# Designing a minibinder against a DUF4180 protein

The target is a bacterial DUF4180 domain-containing protein: MTDQTRDIHGVRVLVFNAQGDKLVGERDANIFLSAIWEHEATLAVIPVSRLGDDFLDLRTRIAGEVIQKFVNYQVRLVILGDISAWTSTSKALRDFVYETNRGGSLWFVNDLPELDQKLSAAG

The starting design is a 66-residue minibinder: SLLEAIEIVDEIFESIIEELEKMVKKAAEGSSPEEAEELIKQYRKIKSIMQTEMRKFMILVVKLFR

Modelled complex:
């Protein structure tokens, strides 16, 4: 209902509402993908508030499984918001965020202006 | 339900990609660098086509049943 479709530098982006079902595991990704397909988006912005508590715990492999599912459907994933609650206590996650932000499948951004800047630089 | 059907189709799709990747890795290990490079190139092409068509199909399915 309140998810927003935007075109940013030629990319069809779906920005998910901060309130709604949580992305707890790989099965929940299908709910998000269903909305992505309905809006024909190629990039999904998921606010941190929509992530299950263990999503960013790399030991669970949840994030990796979800990323792979999105990649299989040619959808880029962006996590929007402050993740310091997880990165402050995990060097592995800090390293992962650094490396993945240099790639094209998953980005972590603090706000939408940062996403706009990253998409502009990629173009 | 539509969501249940999507889940089943997605599981099958992921399994096909996984098996293709296993085949390619095994064949590449027994190949010259040039043969392995060509095999990986063909695999990437096939995988890309499958991903594109699956996305198109899922878009159609969701729009028809929602």
């Amino acid at each position: 209902m309140t998810d927003q479709t935007r075109d940013i530098h030629g990319v069809r982006v779906l920005v998910f509402n901060a309130q709604g079902d949580k992305l707890v595991g790989e099965r929940d990704a299908n709910i998000f993908l269903s909305a992505i397909w309905e809006h024909e988006a190629t990039l999904a912005v998921i606010p941190v508030s929509r992530l299950g508590d263990d999503f960013l715990d790399l030991r669970t492999r949840i994030a990796g499984e979800v990323i792979q599912k999105f990649v299989n459907y040619q959808v880029r994933l962006v996590i929007l918001g402050d993740i310091s609650a997880w990165t402050s206590t995990s060097k592995a996650l800090r390293d992962f965020v650094y490396e993945t932000n240099r790639g094209g499948s998953l980005w972590f951004v603090n706000d939408l202006p940062e996403l706009d800047q990253k998409l502009s630089a990629a173009g | 339900s539509l969501l249940e059907a999507i889940e089943i189709v997605d599981e099958i799709f992921e399994s096909i990609i996984e098996e293709l990747e296993k085949m390619v890795k095994k064949a590449a290990e027994g190949s010259s660098p040039e043969e392995a490079e060509e095999l990986i190139k063909q695999y990437r092409k096939i995988k890309s086509i499958m991903q594109t068509e699956m996305r198109k199909f899922m878009i159609l399915v969701v729009k028809l049943f929602r």

Its first helix lies against the target's Asn30, Lys69, Asn72 and Tyr73. Its second crosses the target's Trp37, Glu38 and Tyr73 and reaches loop residues Glu40, Ala41 and Gln74. All structures and outcomes here are computed predictions, unverified by measurement. Each variant modifies the running best, and every replacement is in the binder.

1. Ser48→Val + Val62→Glu. In the second helix, Ser48 grazes the target's Gln74, while Val62 rests on its Trp37 and Glu38. The pair is expected to weaken the complex and is dropped. No reliable pose emerges. Glu62 could repel the target's Glu38, but its effect isn't isolated.

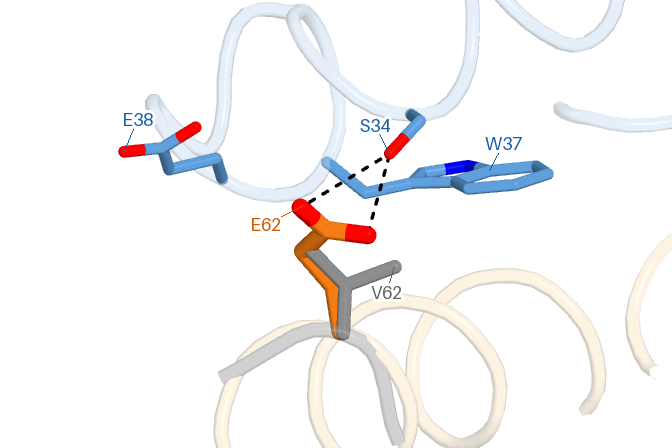
Val62→Glu beside target Ser34, Trp37 and Glu38, with the old side chain gray, the new one orange and target residues blue. Dashes in these pictures mark polar contacts in a single prediction; the text goes by what most predictions agree on, which may be fewer bonds.

2. Glu14→Ser. This first-helix glutamate forms a salt bridge with the target's Lys69 but also lies near its Glu26. The predicted verdict is an improved binder, which becomes the running best. Ser14 only brushes the target's Asn72, so relief from repulsion by Glu26 may outweigh the lost bridge.

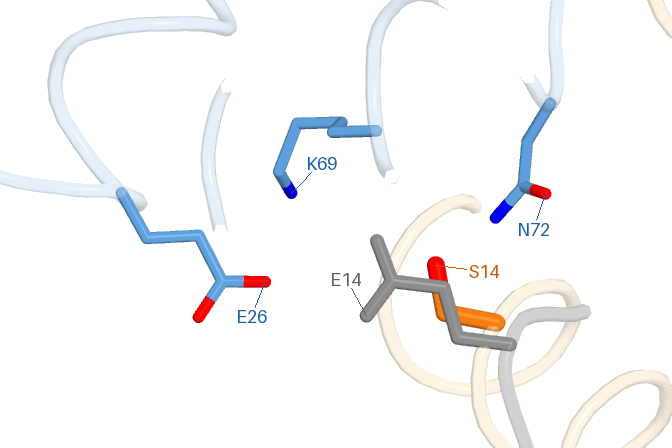
Glu14→Ser with target Glu26, Lys69 and Asn72.

3. Gln51→Asn + Val62→Met + Lys63→Arg. Gln51 lies against the target's Asn72 and Gln74, Val62 against Trp37 and Glu38, and Lys63 pairs with Glu40. Modelled engagement falls sharply, and the variant is discarded. Without a dependable pose, no single replacement can be blamed.

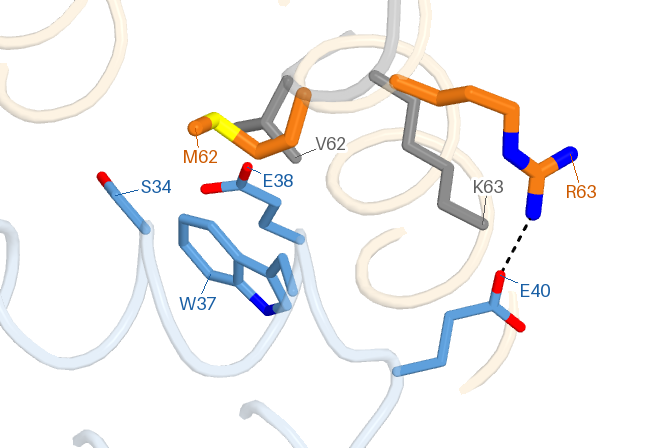
Val62→Met and Lys63→Arg with target Ser34, Trp37, Glu38 and Glu40.

4. Glu21→Arg. Glu21, in the first helix, has no lasting contact with the target. The mutant is predicted to bind about as well as the running best, which stays. Arg21 finds no partner either, probably why reversing the charge matters little.

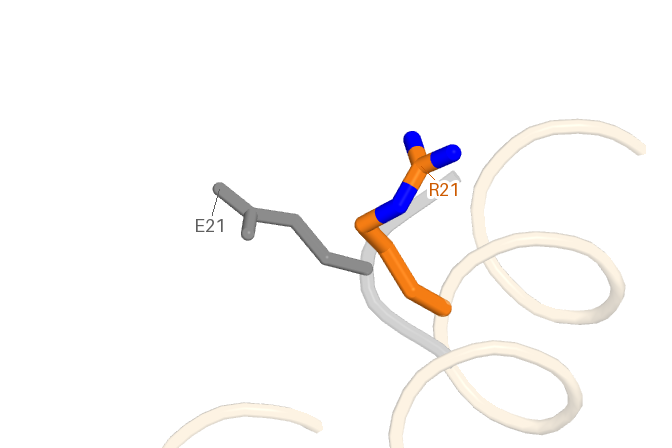
Glu21→Arg, with no target residue near enough to draw.

5. Leu3→Met + Ile17→Leu. In the first helix, Leu3 sits on the target's Asn30 and Ile31, and Ile17 now only skims Asn72. The change increases predicted affinity, and both replacements are kept. Met3 retains the same partners, while Leu17 settles against Asn72. That closer fit may help, though the credit can't be divided.

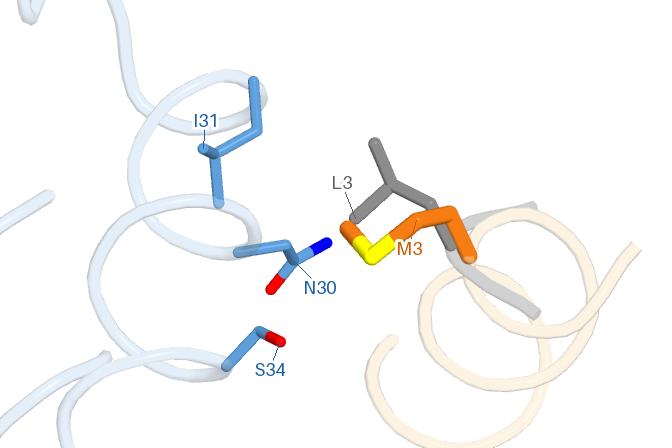
Leu3→Met with target Asn30, Ile31 and Ser34.

6. Met3→Ile + Val62→Thr. Met3 covers the target's Asn30 and Ile31, and Val62 its Trp37 and Glu38. These replacements are expected to loosen the complex and are set aside. Thr62 keeps its neighbours, but Ile3 loses Asn30. Isoleucine's shorter reach could be responsible, as could threonine's more polar surface against the tryptophan.

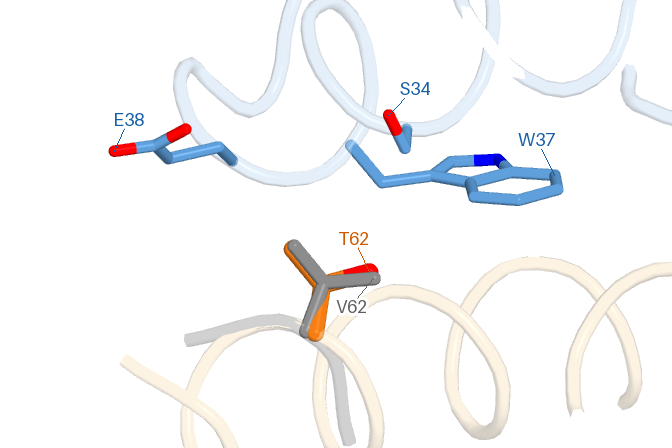
Val62→Thr with target Ser34, Trp37 and Glu38.

7. Met58→Ile + Val62→Pro. Both original residues touch the target's Trp37, with Met58 also meeting Tyr73 and Val62 meeting Glu38. The computed verdict is a badly impaired binder, and neither replacement stays. No trustworthy pose is found. Proline lacks the backbone hydrogen a helix needs, and isoleucine may fit the aromatic rings less well than flexible methionine.

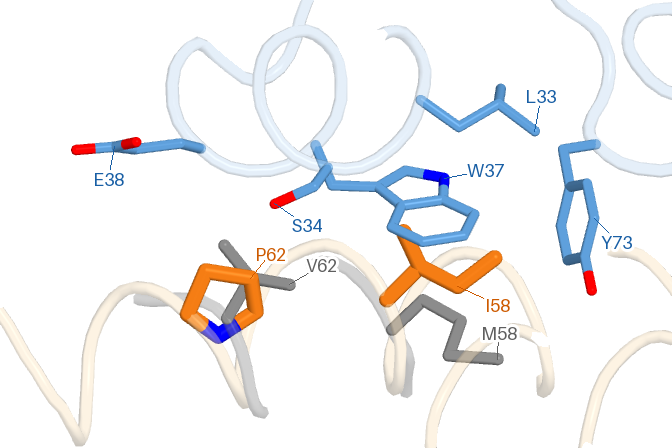
Met58→Ile + Val62→Pro, overlaid on the earlier design's pose, with target Ser34, Trp37, Glu38 and Tyr73.

8. Arg66→Gln. The binder's last residue leans on the target's Glu38 and forms a salt bridge with it. Predicted engagement is comparable to the running best, so arginine remains. Gln66 still touches Glu38 and hydrogen-bonds to it, suggesting that a neutral polar group can do this job.

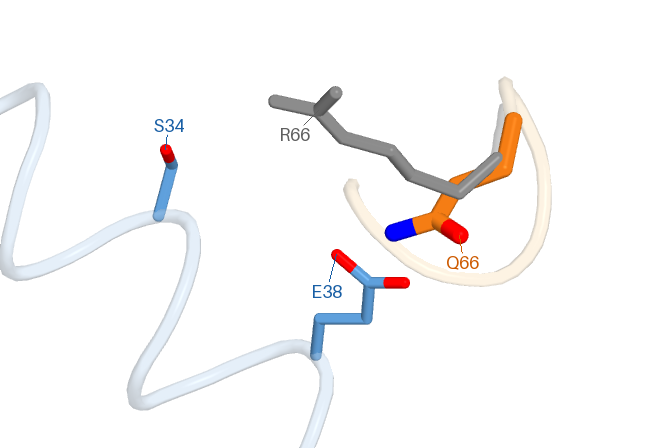
Arg66→Gln with target Ser34 and Glu38.

9. Glu7→Asn + Glu18→Lys + Arg66→Lys. Glu7 forms a salt bridge with the target's Arg27, Glu18 has no steady partner, and Arg66 pairs with Glu38. The mutant is predicted to bind more tightly, and all three replacements carry forward. Asn7 now hydrogen-bonds to the target's Asn30, as does the binder's Asp10. Lys66 keeps the Glu38 bridge, and Lys18 stays unengaged. The bonding around Asn30 is a plausible, but not isolated, source of the gain.

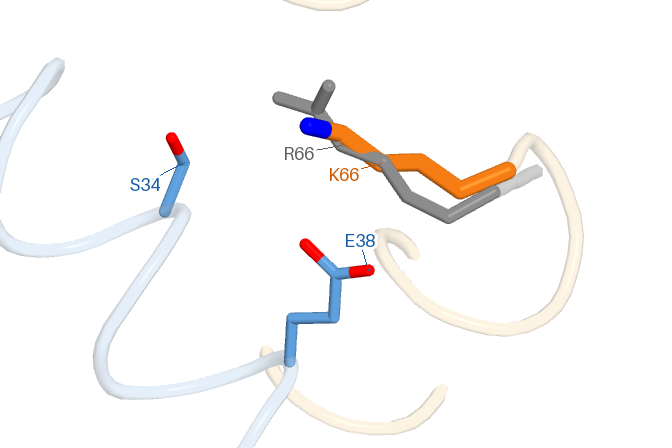
Arg66→Lys with target Ser34 and Glu38.

10. Phe13→His. This first-helix ring lies against the target's Asn72 and Tyr73. The change lowers predicted affinity and is not kept. His13 touches and hydrogen-bonds to Tyr73 but loses Asn72, while the binder's Asp10 stops packing against the target's Lys69. The new bond apparently doesn't repay the lost packing.

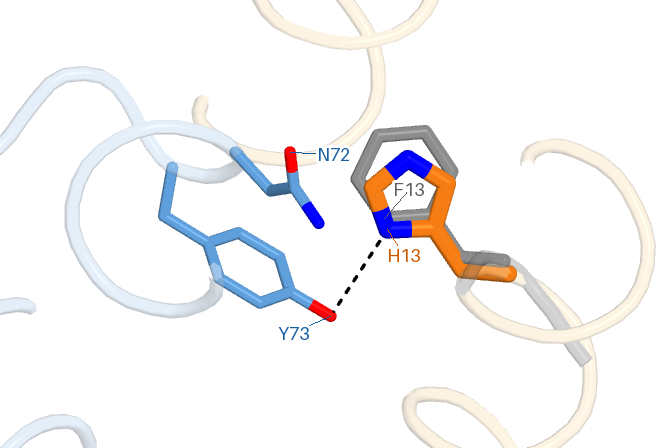
Phe13→His with target Asn72 and Tyr73.

11. Ile6→Trp. Ile6, in the first helix, nestles against the target's Asn30 and Trp37. The replacement is expected to weaken the complex greatly, so isoleucine stays. The variant has no credible pose, perhaps because tryptophan is too bulky for this space.

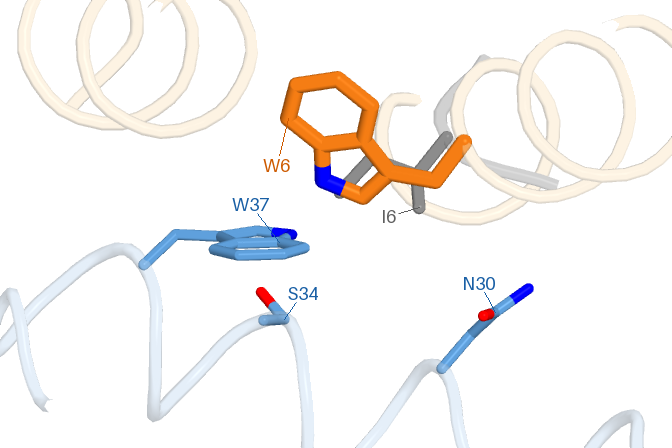
Ile6→Trp with target Asn30, Ser34 and Trp37.

12. Val62→Tyr. Val62 currently touches the target's Ser34, Trp37 and Glu38. The prediction is an improved binder, which becomes the running best. Tyr62 lies against Trp37 and Glu38 and hydrogen-bonds to the latter, so a ring with a polar tip seems to suit this mixed surface. Elsewhere, the binder's Ile6 shifts from Trp37 to Ser34, Gln51 gains a hydrogen bond to Asn72, Phe13 leaves Asn72, and Lys66 loses its salt bridge.

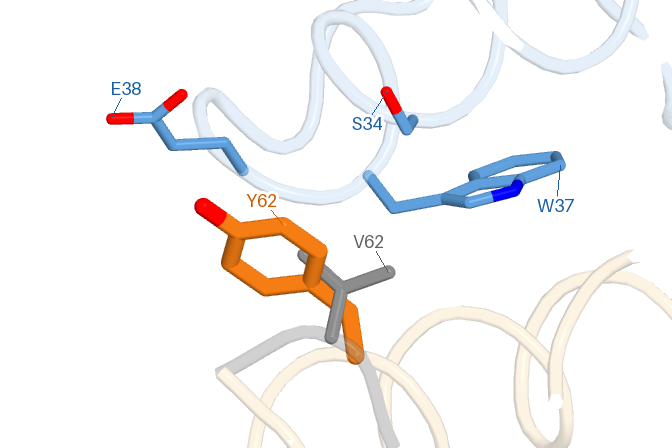
Val62→Tyr with target Ser34, Trp37 and Glu38.

13. Ile59→Arg. Ile59, in the second helix, rests on the target's Trp37 and Glu40. Computed engagement drops steeply, and the replacement is rejected. Arg59 touches Trp37 but forms no salt bridge with Glu40. The binder's Tyr62 loses Trp37, and its Arg55 loses a hydrogen bond to the Glu40 backbone. The long, charged side chain probably unsettles its neighbours.

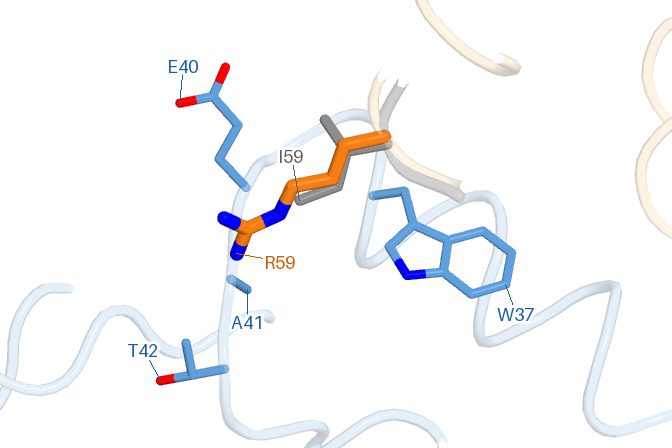
Ile59→Arg with target Trp37, Glu40, Ala41 and Thr42.

14. Asp10→Gly. Asp10, in the first helix, hydrogen-bonds to the target's Asn30 and Tyr73 and forms a salt bridge with Lys69. The mutant is predicted to bind far more weakly and is dropped. Gly10 just grazes Tyr73, and the binder's Phe13 slips off that ring. Removing the carboxylate likely dismantles a polar anchor, and glycine may also destabilize the helix.

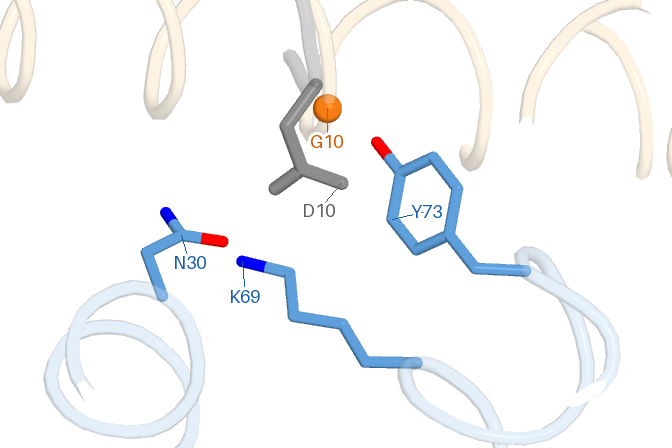
Asp10→Gly with target Asn30, Lys69 and Tyr73.

15. Ser14→Asp + Gln51→His + Thr52→Ser. Ser14 skims the target's Lys69. Gln51 hydrogen-bonds to Asn72 and touches Gln74, to which Thr52 hydrogen-bonds. Together the changes greatly reduce predicted affinity, and none is kept. Asp14 has no steady partner, His51 lies against Asn72 and Tyr73, and Ser52 hardly reaches Gln74. Both lost hydrogen bonds may matter, as may restoring a negative charge at position 14.

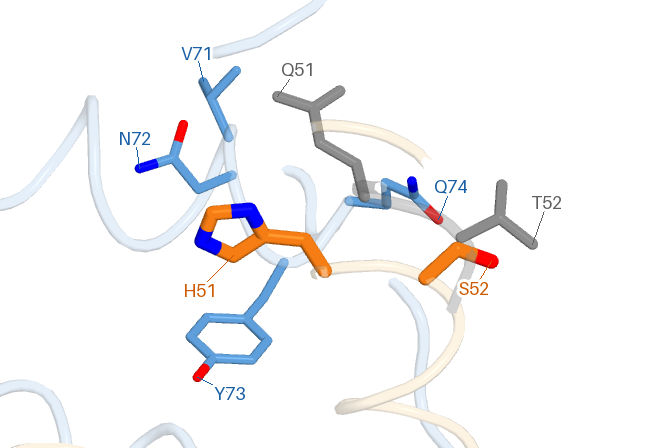
Gln51→His and Thr52→Ser with target Val71, Asn72, Tyr73 and Gln74.

16. Arg55→Met + Ile59→Arg. Arg55 hydrogen-bonds to the target's backbone at Glu40 and Ala41, while Ile59 sits on Trp37 and Glu40. The pair is expected to leave a much weaker complex and is discarded. Met55 only brushes Tyr73 and Gln74. Arg59 keeps isoleucine's partners and bonds to the Ala41 backbone, but apparently can't substitute for Arg55. The binder's Met3 and Ile6 also lose Asn30.

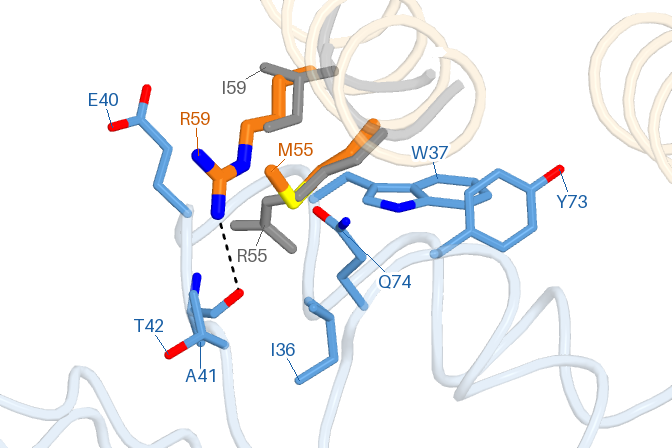
Arg55→Met + Ile59→Arg with target Trp37, Glu40, Ala41, Tyr73 and Gln74.

17. Phe13→His. The replacement returns in a design carrying Tyr62, where Phe13 touches only the target's Tyr73. The predicted verdict is an equivalent binder, so phenylalanine stays. His13 again touches and hydrogen-bonds to Tyr73. With no Asn72 contact left to lose, the swap may cost less than in variant 10.

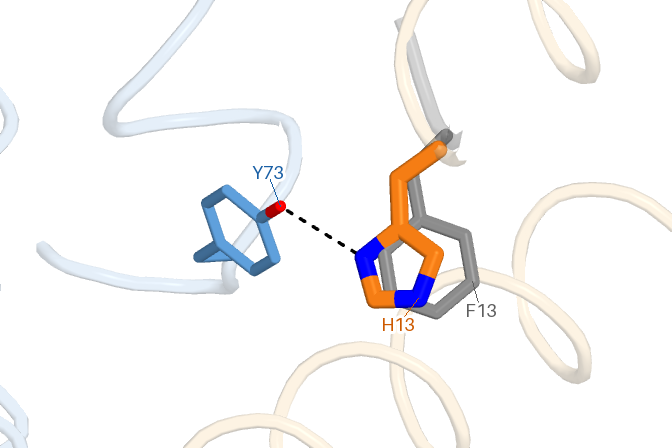
Phe13→His with target Tyr73.

18. Arg55→Met. This time Arg55, which bonds to the target's Glu40 and Ala41 backbone, is replaced alone. Modelled engagement is greatly reduced, and arginine stays. Met55 lies against the target's Gln74 instead, and the binder's Phe13 loses Tyr73. Methionine's side chain can't donate hydrogen bonds, which probably costs the binder its hold on the loop.

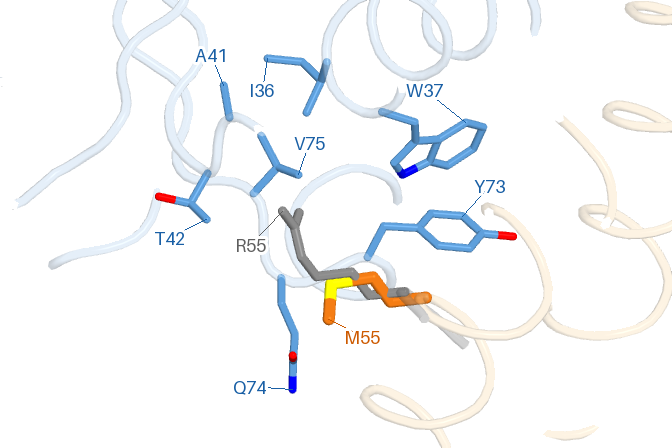
Arg55→Met with target Trp37, Ala41, Thr42, Tyr73 and Gln74.

The overall best is variant 12, carrying Leu3→Met + Glu7→Asn + Glu14→Ser + Ile17→Leu + Glu18→Lys + Val62→Tyr + Arg66→Lys. It has a confidently modelled interface and is predicted to bind far better than the start.

Its sequence is: SLMEAINIVDEIFSSILKELEKMVKKAAEGSSPEEAEELIKQYRKIKSIMQTEMRKFMILVYKLFK

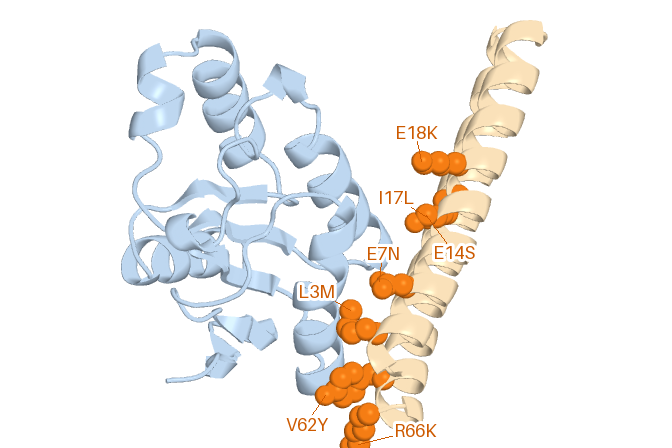
The final complex, with the target pale blue, the binder pale orange and side chains that differ from the start as orange spheres.

The predictions favor two polar anchors on the binder: Asp10, linking the target's Asn30, Lys69 and Tyr73, and Arg55, holding its loop backbone. Around the target's Trp37, they favor a compact hydrophobic residue at binder position 59 and tyrosine at 62, whose hydroxyl can reach Glu38. Position 6 prefers isoleucine to bulky tryptophan, 14 does better with small, neutral serine, and 13 suits a ring against the target's Tyr73.

The binder's Met3, Asn7, Leu17, Gln51, Thr52, Met58 and Lys63 complete the interface, though they were changed only in combinations. Positions 21 and 66 look tolerant. The predictions argue against stripping either anchor, putting arginine at 59 and, less certainly, placing proline in the second helix or acidic side chains near the target's Glu26 or Glu38.